Student: The target is Fe2+ transport system protein A from Bacillota: MSLFRAEPGNVRQVKNVSGSEKVKKFLFTLGCSEGEEITLVSVLAGNYIISLKDCRYAIDKNMAKAIELV

The starting antibody Fv, numbered sequentially along each chain, is: VH: EVQLVQSGAEVKKPGESLKISCKGSGYSASDLIVGWVRQMPGKGLEWMGMISVHTSITRYSPSFQGQVTISADKSITTAYLQWSSLKASDTAMYYCARDDIGRSKFRMDPWGQGTLVTVSS VL: DIVMTQTPLSSPVTLGQPASISCRSSQSLVRSGFGNVLSWLQQRPGQPPRLLIYKASNRASGVPDRFSGSGAGTDFTLKISRVEAEDVGVYYCMQMRFYPDTFGGGTKVEIK

Predicted structure:
Amino acid sequence: MSLFRAEPGNVRQVKNVSGSEKVKKFLFTLGCSEGEEITLVSVLAGNYIISLKDCRYAIDKNMAKAIELV
Amino acid sequence: EVQLVQSGAEVKKPGESLKISCKGSGYSASDLIVGWVRQMPGKGLEWMGMISVHTSITRYSPSFQGQVTISADKSITTAYLQWSSLKASDTAMYYCARDDIGRSKFRMDPWGQGTLVTVSS
Amino acid sequence: DIVMTQTPLSSPVTLGQPASISCRSSQSLVRSGFGNVLSWLQQRPGQPPRLLIYKASNRASGVPDRFSGSGAGTDFTLKISRVEAEDVGVYYCMQMRFYPDTFGGGTKVEIK
Repeated sequence: MSLFRAEPGNVRQVKNVSGSEKVKKFLFTLGCSEGEEITLVSVLAGNYIISLKDCRYAIDKNMAKAIELV
Repeated sequence: EVQLVQSGAEVKKPGESLKISCKGSGYSASDLIVGWVRQMPGKGLEWMGMISVHTSITRYSPSFQGQVTISADKSITTAYLQWSSLKASDTAMYYCARDDIGRSKFRMDPWGQGTLVTVSS
Repeated sequence: DIVMTQTPLSSPVTLGQPASISCRSSQSLVRSGFGNVLSWLQQRPGQPPRLLIYKASNRASGVPDRFSGSGAGTDFTLKISRVEAEDVGVYYCMQMRFYPDTFGGGTKVEIK
């Protein structure tokens, strides 16, 4: 299940990251890689607010679709 | 335009409980993310933690984990900061502020007016 | 935790003269795709903090253009080009790159 379809709340784990090489490289620079803990905090005006590696980010729908959860 | 209105000043004794509030208004559809900040008399600002009002997802500063409870009631767009047993050292001004990271702004804006909490025997 | 160090602690300034406040972080505040996650806040006597600058250099709405932010990485500066009486207060830098959010110790600007 991708982060795009996840319920906000529980700490999840990243299974893999899909999409274009540009998307993968961008998410990797945030620390979004296999095994990392990630939490969807909320969806705000089409932005996915996530907590990852003690940081918070607003990512768009396409980025959220690229993040597959365990 | 978002506004944050906090509950009024409190005078309490050590050992008493307290729950103060931060109500968002002037905004109808977006999730409100609230951060709580302490300012001890004559001192600087300390981030205590945050909450998404819609989801109740919280994050605490390690310095405040276990010392306070942050909660929310999304039906009235309100965040809370709560102590089960106040200490004299809890005397401070407490601010709430909107965590505005939508469209990747990464800022705290706006701020509430503050709630002065005085704890003395 | 990211330590934020402000200098000077106090900045007495002649009215109409510039003021410059430095903020240094213990780690880089640059985040790929987001810029420098550094804000400047103003706290006038008896008032709540007010956002002046976010992402190192962007003025918040309603903030006069005499306030400017610059810097990157670990070194940041807030400048007030011509200090006015209403600019008296304490100024804080704040980082939001990593939890927990942390503030500098503050710089008091006062008219001498």

All structures and outcomes here come from comparing computed predictions, not from measurements.

Good or bad for binding: histidine in place of VH Asp31, with tryptophan in place of VL Arg31?

Tutor: Very bad, by prediction. In the start, our reference, VH Asp31 hydrogen-bonds to target Ser42, and VL Arg31 to target Tyr57 and the Leu30 backbone. The mutant cannot be placed reliably, so neither ring can be singled out.

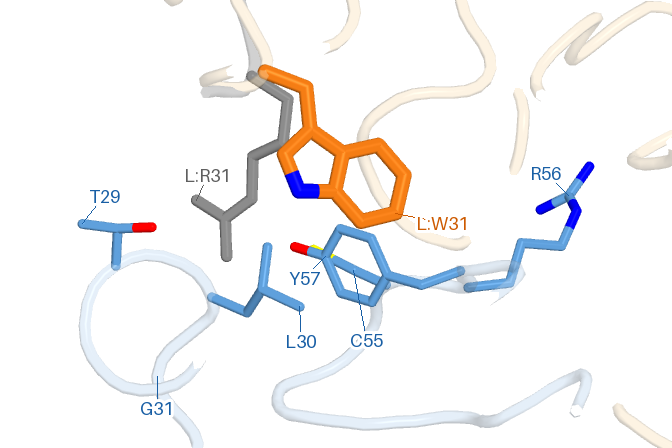
Tryptophan in place of VL Arg31, overlaid on the reference pose, with the old side chain gray, the new orange, and target residues including Leu30 and Tyr57 blue. These views use one predicted model apiece and draw its polar contacts as dashes; the text follows the consensus of the predictions, so the two can differ.

Student: Is the mutant with methionine in place of VH Ile101 and valine in place of VL Phe34 a stronger binder than the reference?

Tutor: No, it is predicted to be far weaker. VH Ile101 rests against target Ile49 and Arg56, and VL Phe34 against target Phe26, Leu30 and Tyr57. Both replacements remain hydrophobic, so shape may matter, but the new pose is uncertain.

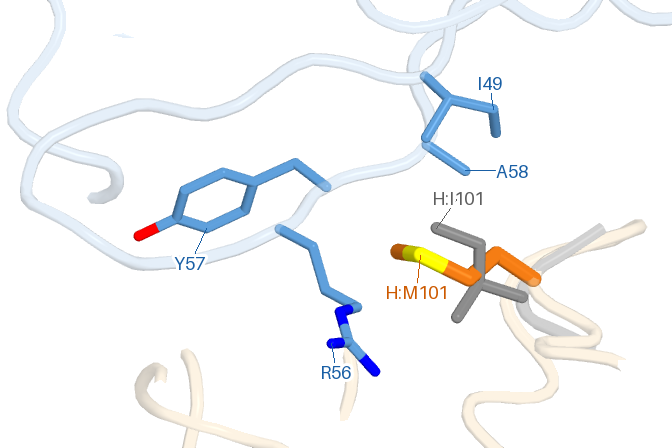
Methionine in place of VH Ile101, near target Ile49 and Arg56.

Student: By your best estimate, does valine in place of VL Phe34, with tyrosine in place of VL Phe98, strengthen, weaken or preserve binding?

Tutor: Weakens, by this estimate. VL Phe98 normally touches target Cys55. Valine's presence in both this loss and the previous one casts suspicion on it, but it is not isolated and there is no dependable pose.

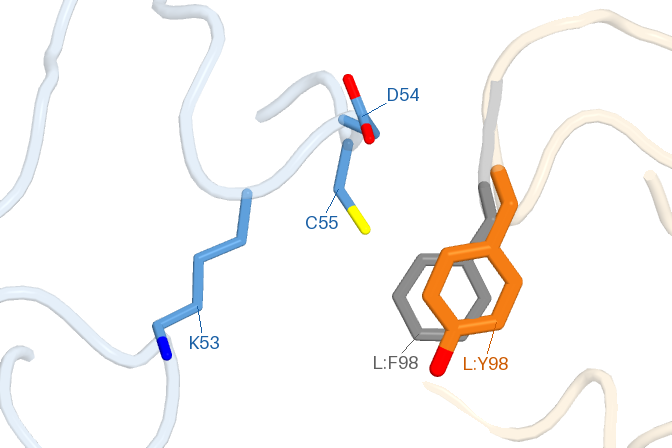
Tyrosine in place of VL Phe98, near target Asp54 and Cys55.

Student: Does valine in place of VH Ile33, with arginine in place of VH Gly102, make a weaker binder?

Tutor: Yes, much weaker in the prediction. VH Ile33 meets target Ile49, while VH Gly102 only grazes target Leu44. Valine may reduce packing or arginine may crowd the site, though the mutant's position is unresolved.

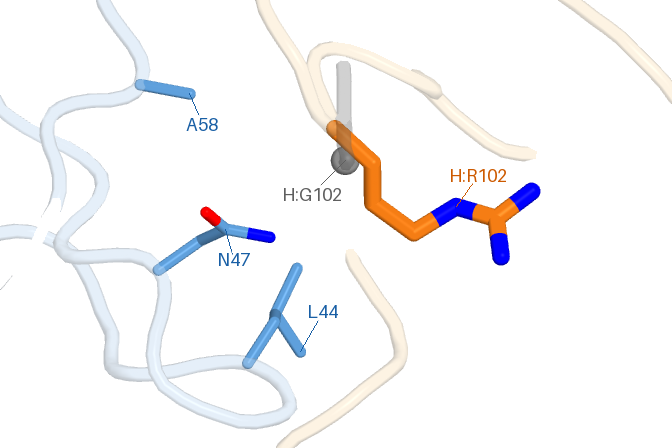
Arginine in place of VH Gly102, near target Leu44 and Asn47.

Student: Briefly, how does the mutant with leucine in place of VH Ile57 and glutamine in place of VH Arg103 fare?

Tutor: It is predicted to fare worse. VH Ile57 lies against target Gly9 and Val41, and VH Arg103 hardly reaches target Asn47. Without a trustworthy new pose, the contacts leave the decline unexplained.

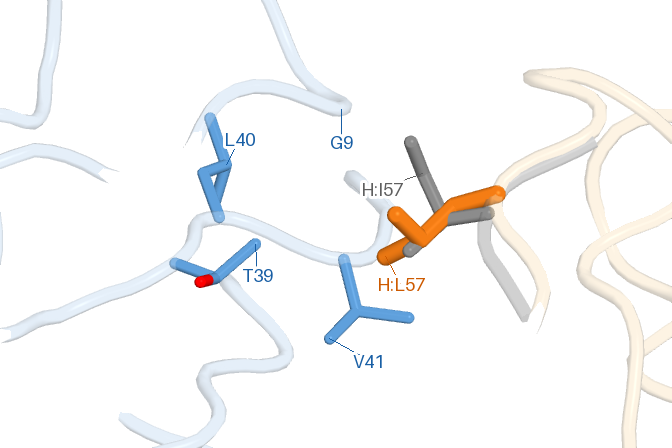
Leucine in place of VH Ile57, near target Gly9 and Val41.

Student: With tyrosine in place of VH Ile33 and serine in place of VL Tyr99, should we expect improvement?

Tutor: No, expect a steep decline. The VL Tyr99 ring covers target Asp54 and Arg56, which little serine probably cannot do, and a tyrosine may be too bulky beside target Ile49. Both are inferences, since no convincing pose emerges.

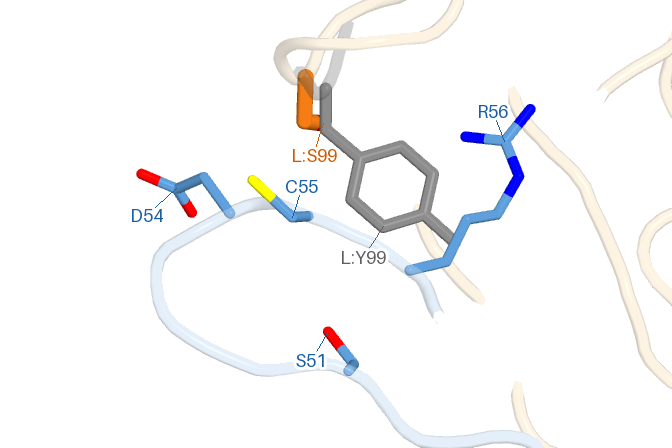
Serine in place of VL Tyr99, overlaid on the reference pose near target Asp54 and Arg56.

Student: Good or bad for binding: proline in place of VL Ser32, with phenylalanine in place of VL Arg97?

Tutor: Good, by prediction, and this becomes the reference. Both old residues merely skim the target. Now proline in CDR-L1 leans on target Thr29, while phenylalanine in CDR-L3 nestles against target Cys55 and Tyr57 and forms a backbone hydrogen bond with Arg56. The added nonpolar packing plausibly outweighs VL Arg31 losing its hold on target Leu30.

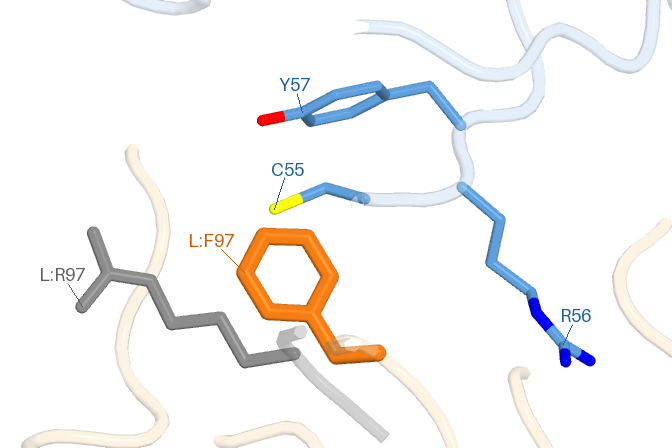
Phenylalanine in place of VL Arg97, near target Cys55, Arg56 and Tyr57.

Student: Is the mutant with histidine in place of VL Phe98 and leucine in place of VL Tyr99 a stronger binder?

Tutor: No, weaker as modelled. VL residue 98 shifts from target Cys55 to Asp54. Leucine keeps tyrosine's backbone bond to target Asp54 but loses Cys55 and Arg56. The backbone bonds from VL Met96 and Phe97 to target Arg56 also vanish, suggesting a loosened loop.

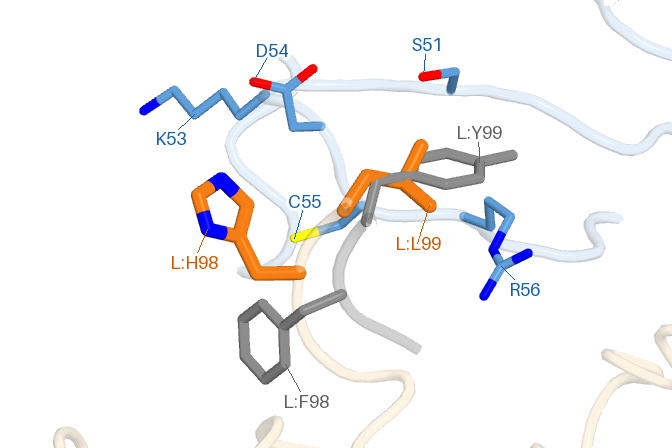
Histidine and leucine in place of VL Phe98 and Tyr99, near target Asp54, Cys55 and Arg56.

Student: What is your estimate for leucine in place of VL Arg31, asparagine in place of VL Tyr99 and alanine in place of VL Asp101: strengthened, weakened or preserved binding?

Tutor: Greatly weakened, by this estimate. The substitutions remove the side chains that hydrogen-bond to target Tyr57, cover Asp54 through Arg56, and form a salt bridge with Arg56. Leaving that positive charge less well partnered could be costly, but the pose is unreliable.

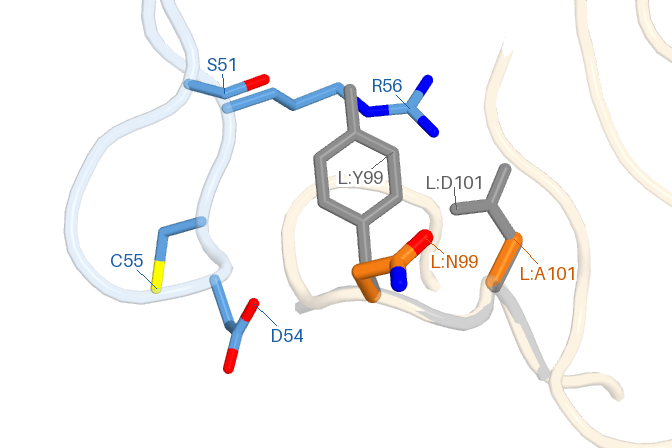
Asparagine and alanine in place of VL Tyr99 and Asp101, overlaid on the reference pose near target Asp54 and Arg56.

Student: Does valine in place of VH Ile57 make a weaker binder?

Tutor: No, a stronger one is predicted, and it becomes the reference. This CDR-H2 residue touches target Pro8, Gly9 and Val41 both before and after, so the contacts do not explain the gain. Perhaps the smaller branched side chain fits more comfortably.

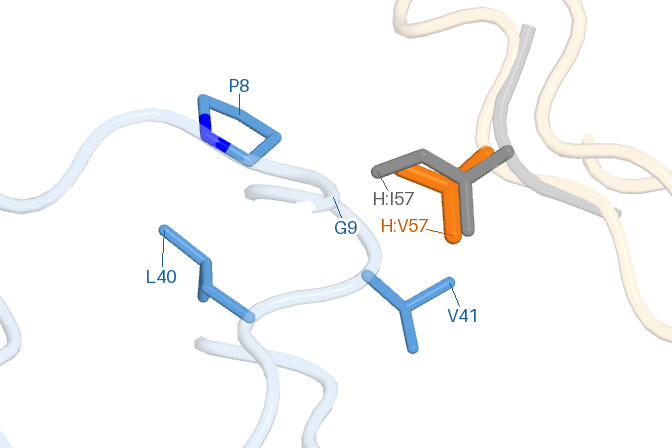
Valine in place of VH Ile57, near target Pro8, Gly9 and Val41.

Student: How does the mutant with tyrosine in place of VH Ile101 and glutamate in place of VL Met96 fare?

Tutor: Far worse, in the prediction. Tyrosine retains the packing against target Ile49 and Arg56, even adding a hydrogen bond to Arg56, and glutamate keeps methionine's backbone bond to it. However, VL Phe97 and Tyr99 lose target Cys55, and Tyr99 loses a hydrogen bond to target Ser51. Extra bulk or charge may displace these neighbours.

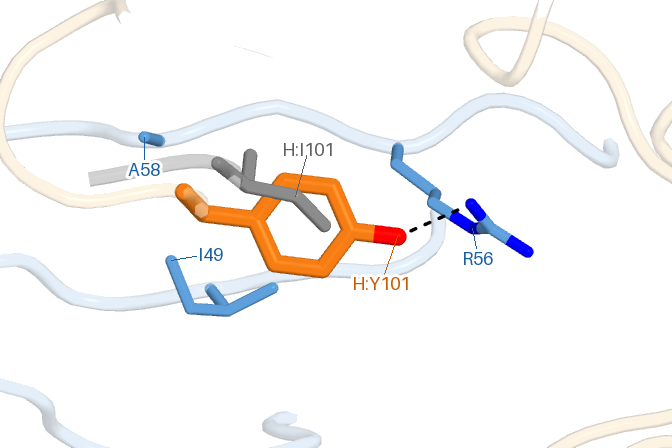
Tyrosine in place of VH Ile101, near target Ile49 and Arg56.

Student: If we introduce threonine in place of VH Gly102 and glutamine in place of VL Arg31, should the binder improve?

Tutor: Yes, improvement is expected, and both carry forward. Glycine scarcely meets target Asn47, whereas threonine settles against Leu44 and Asn47, and neighbouring VH Ile101 gains target Tyr57 and Ala58. VL residue 31 has no stable contact in either design, which points toward threonine without proving it responsible.

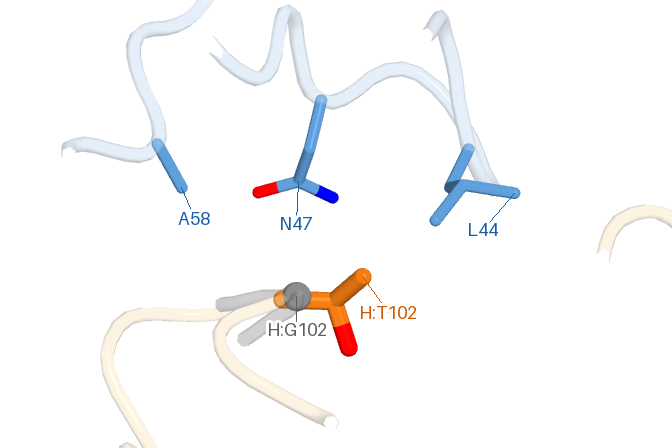
Threonine in place of VH Gly102, near target Leu44 and Asn47.

Student: Good or bad for binding: isoleucine in place of VL Pro32, with arginine in place of VL Met96?

Tutor: Very bad, as computed. Isoleucine gives up proline's contact with target Thr29. Arginine keeps the backbone bond to target Arg56 but brings a positive charge alongside it, probably causing repulsion. VH contacts with target Asn47 disappear too.

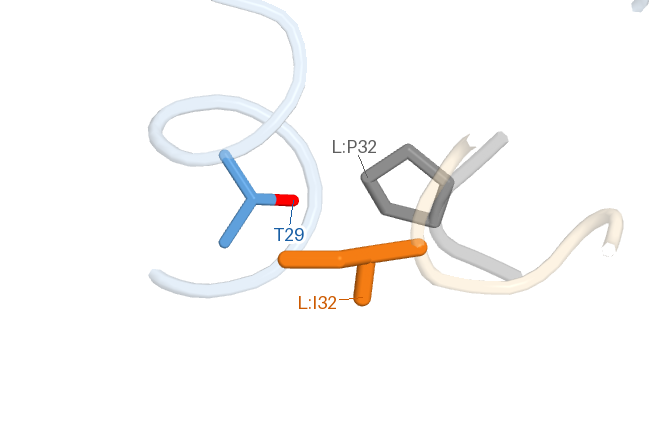
Isoleucine in place of VL Pro32, near target Thr29.

Student: Is the mutant with leucine in place of VL Phe97 a stronger binder?

Tutor: No, it is predicted to be about equivalent, so phenylalanine stays. Leucine reproduces the packing against target Cys55 and Tyr57 and the backbone bond with Arg56. An aromatic ring appears unnecessary here.

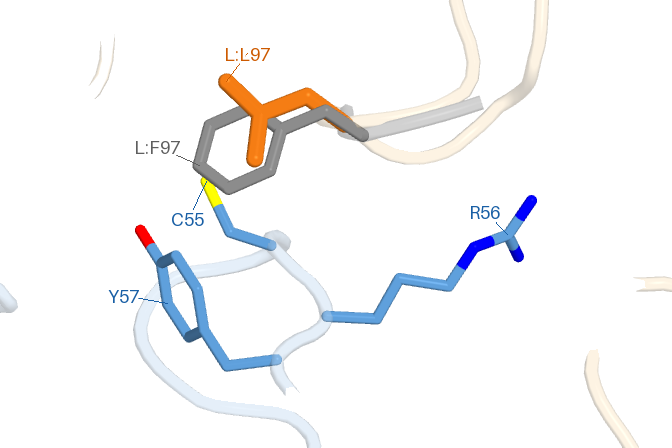
Leucine in place of VL Phe97, near target Cys55, Arg56 and Tyr57.

Student: Would you estimate that serine in place of VH Thr55, with phenylalanine in place of VL Tyr99, strengthens, weakens or preserves binding?

Tutor: Weakens it sharply, by this estimate. Serine keeps target Pro8 and the bond to the Val41 backbone but loses Ser42. Phenylalanine, lacking the hydroxyl, loses the hydrogen bond to target Ser51 and the packing against Cys55 and Arg56. That hydroxyl may anchor the ring, though either substitution could contribute.

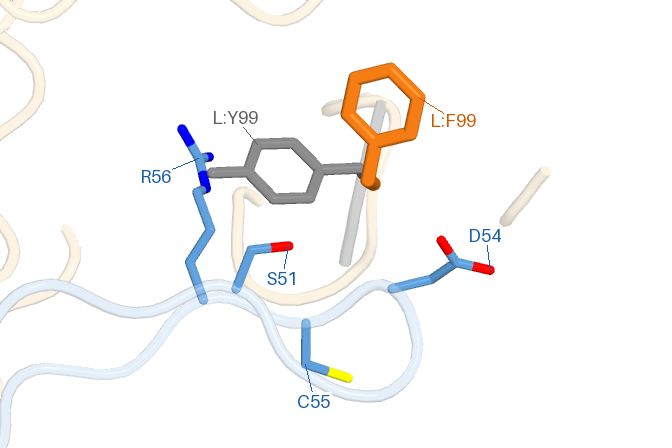
Phenylalanine in place of VL Tyr99, near target Ser51, Asp54 and Arg56.

Student: Do leucine in place of VH Ile101, tyrosine in place of VH Arg103 and glycine in place of VL Phe34 make a weaker binder?

Tutor: No, a stronger one by prediction, and all are kept. Tyrosine retains arginine's backbone bond to target Asn47, lies against that residue and hydrogen-bonds to the Ala45 backbone. Leucine holds target Ile49 and Arg56, while VH Phe106 takes over its contacts with target Tyr57 and Ala58. Glycine abandons target Phe26 and Tyr57, a loss the CDR-H3 gains may offset.

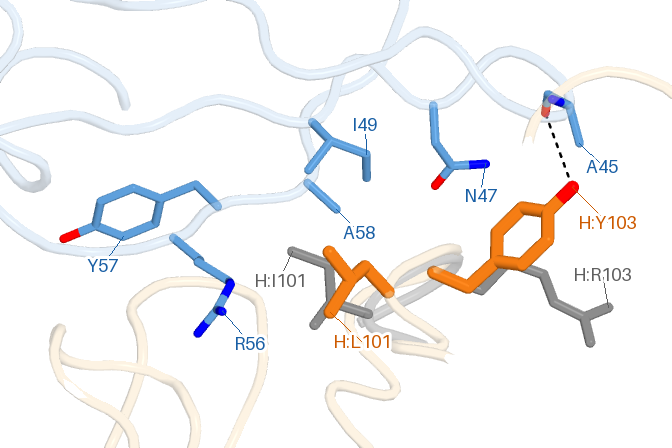
Leucine and tyrosine in place of VH Ile101 and Arg103, near target Ala45, Asn47, Ile49 and Arg56.

Student: Which design is best overall?

Tutor: This last one, predicted to be far better than the start. It carries VH Val57, Leu101, Thr102 and Tyr103, with VL Gln31, Pro32, Gly34 and Phe97: VH: EVQLVQSGAEVKKPGESLKISCKGSGYSASDLIVGWVRQMPGKGLEWMGMISVHTSVTRYSPSFQGQVTISADKSITTAYLQWSSLKASDTAMYYCARDDLTYSKFRMDPWGQGTLVTVSS VL: DIVMTQTPLSSPVTLGQPASISCRSSQSLVQPGGGNVLSWLQQRPGQPPRLLIYKASNRASGVPDRFSGSGAGTDFTLKISRVEAEDVGVYYCMQMFFYPDTFGGGTKVEIK

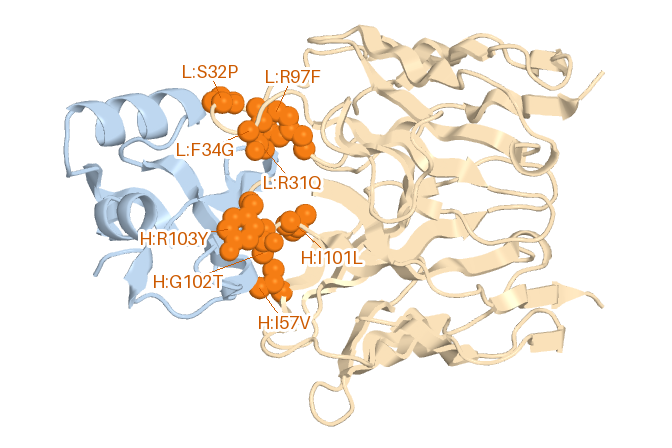
The final complex, with the target pale blue, the binder pale orange and side chains that differ from the start as orange spheres.

Student: What does this target want from a binder?

Tutor: The predictions favor surrounding target Arg56, with salt bridges from VH Asp99 and VL Asp101 and packing from VH Leu101, VH Phe106 and VL Met96. Nearby, they favor tyrosine at VL 99, reaching target Ser51, and phenylalanine or leucine at VL 97, against target Cys55 and Tyr57, while VH Arg59 pairs with target Asp54.

Around the edges, they favor valine at VH 57 and, on evidence from combined substitutions, threonine at VH 102, tyrosine at VH 103 and proline at VL 32. They argue against replacing VL Tyr99, putting either charge at VL 96, or using methionine or tyrosine at VH 101, although each of those warnings comes from mutants with several changes.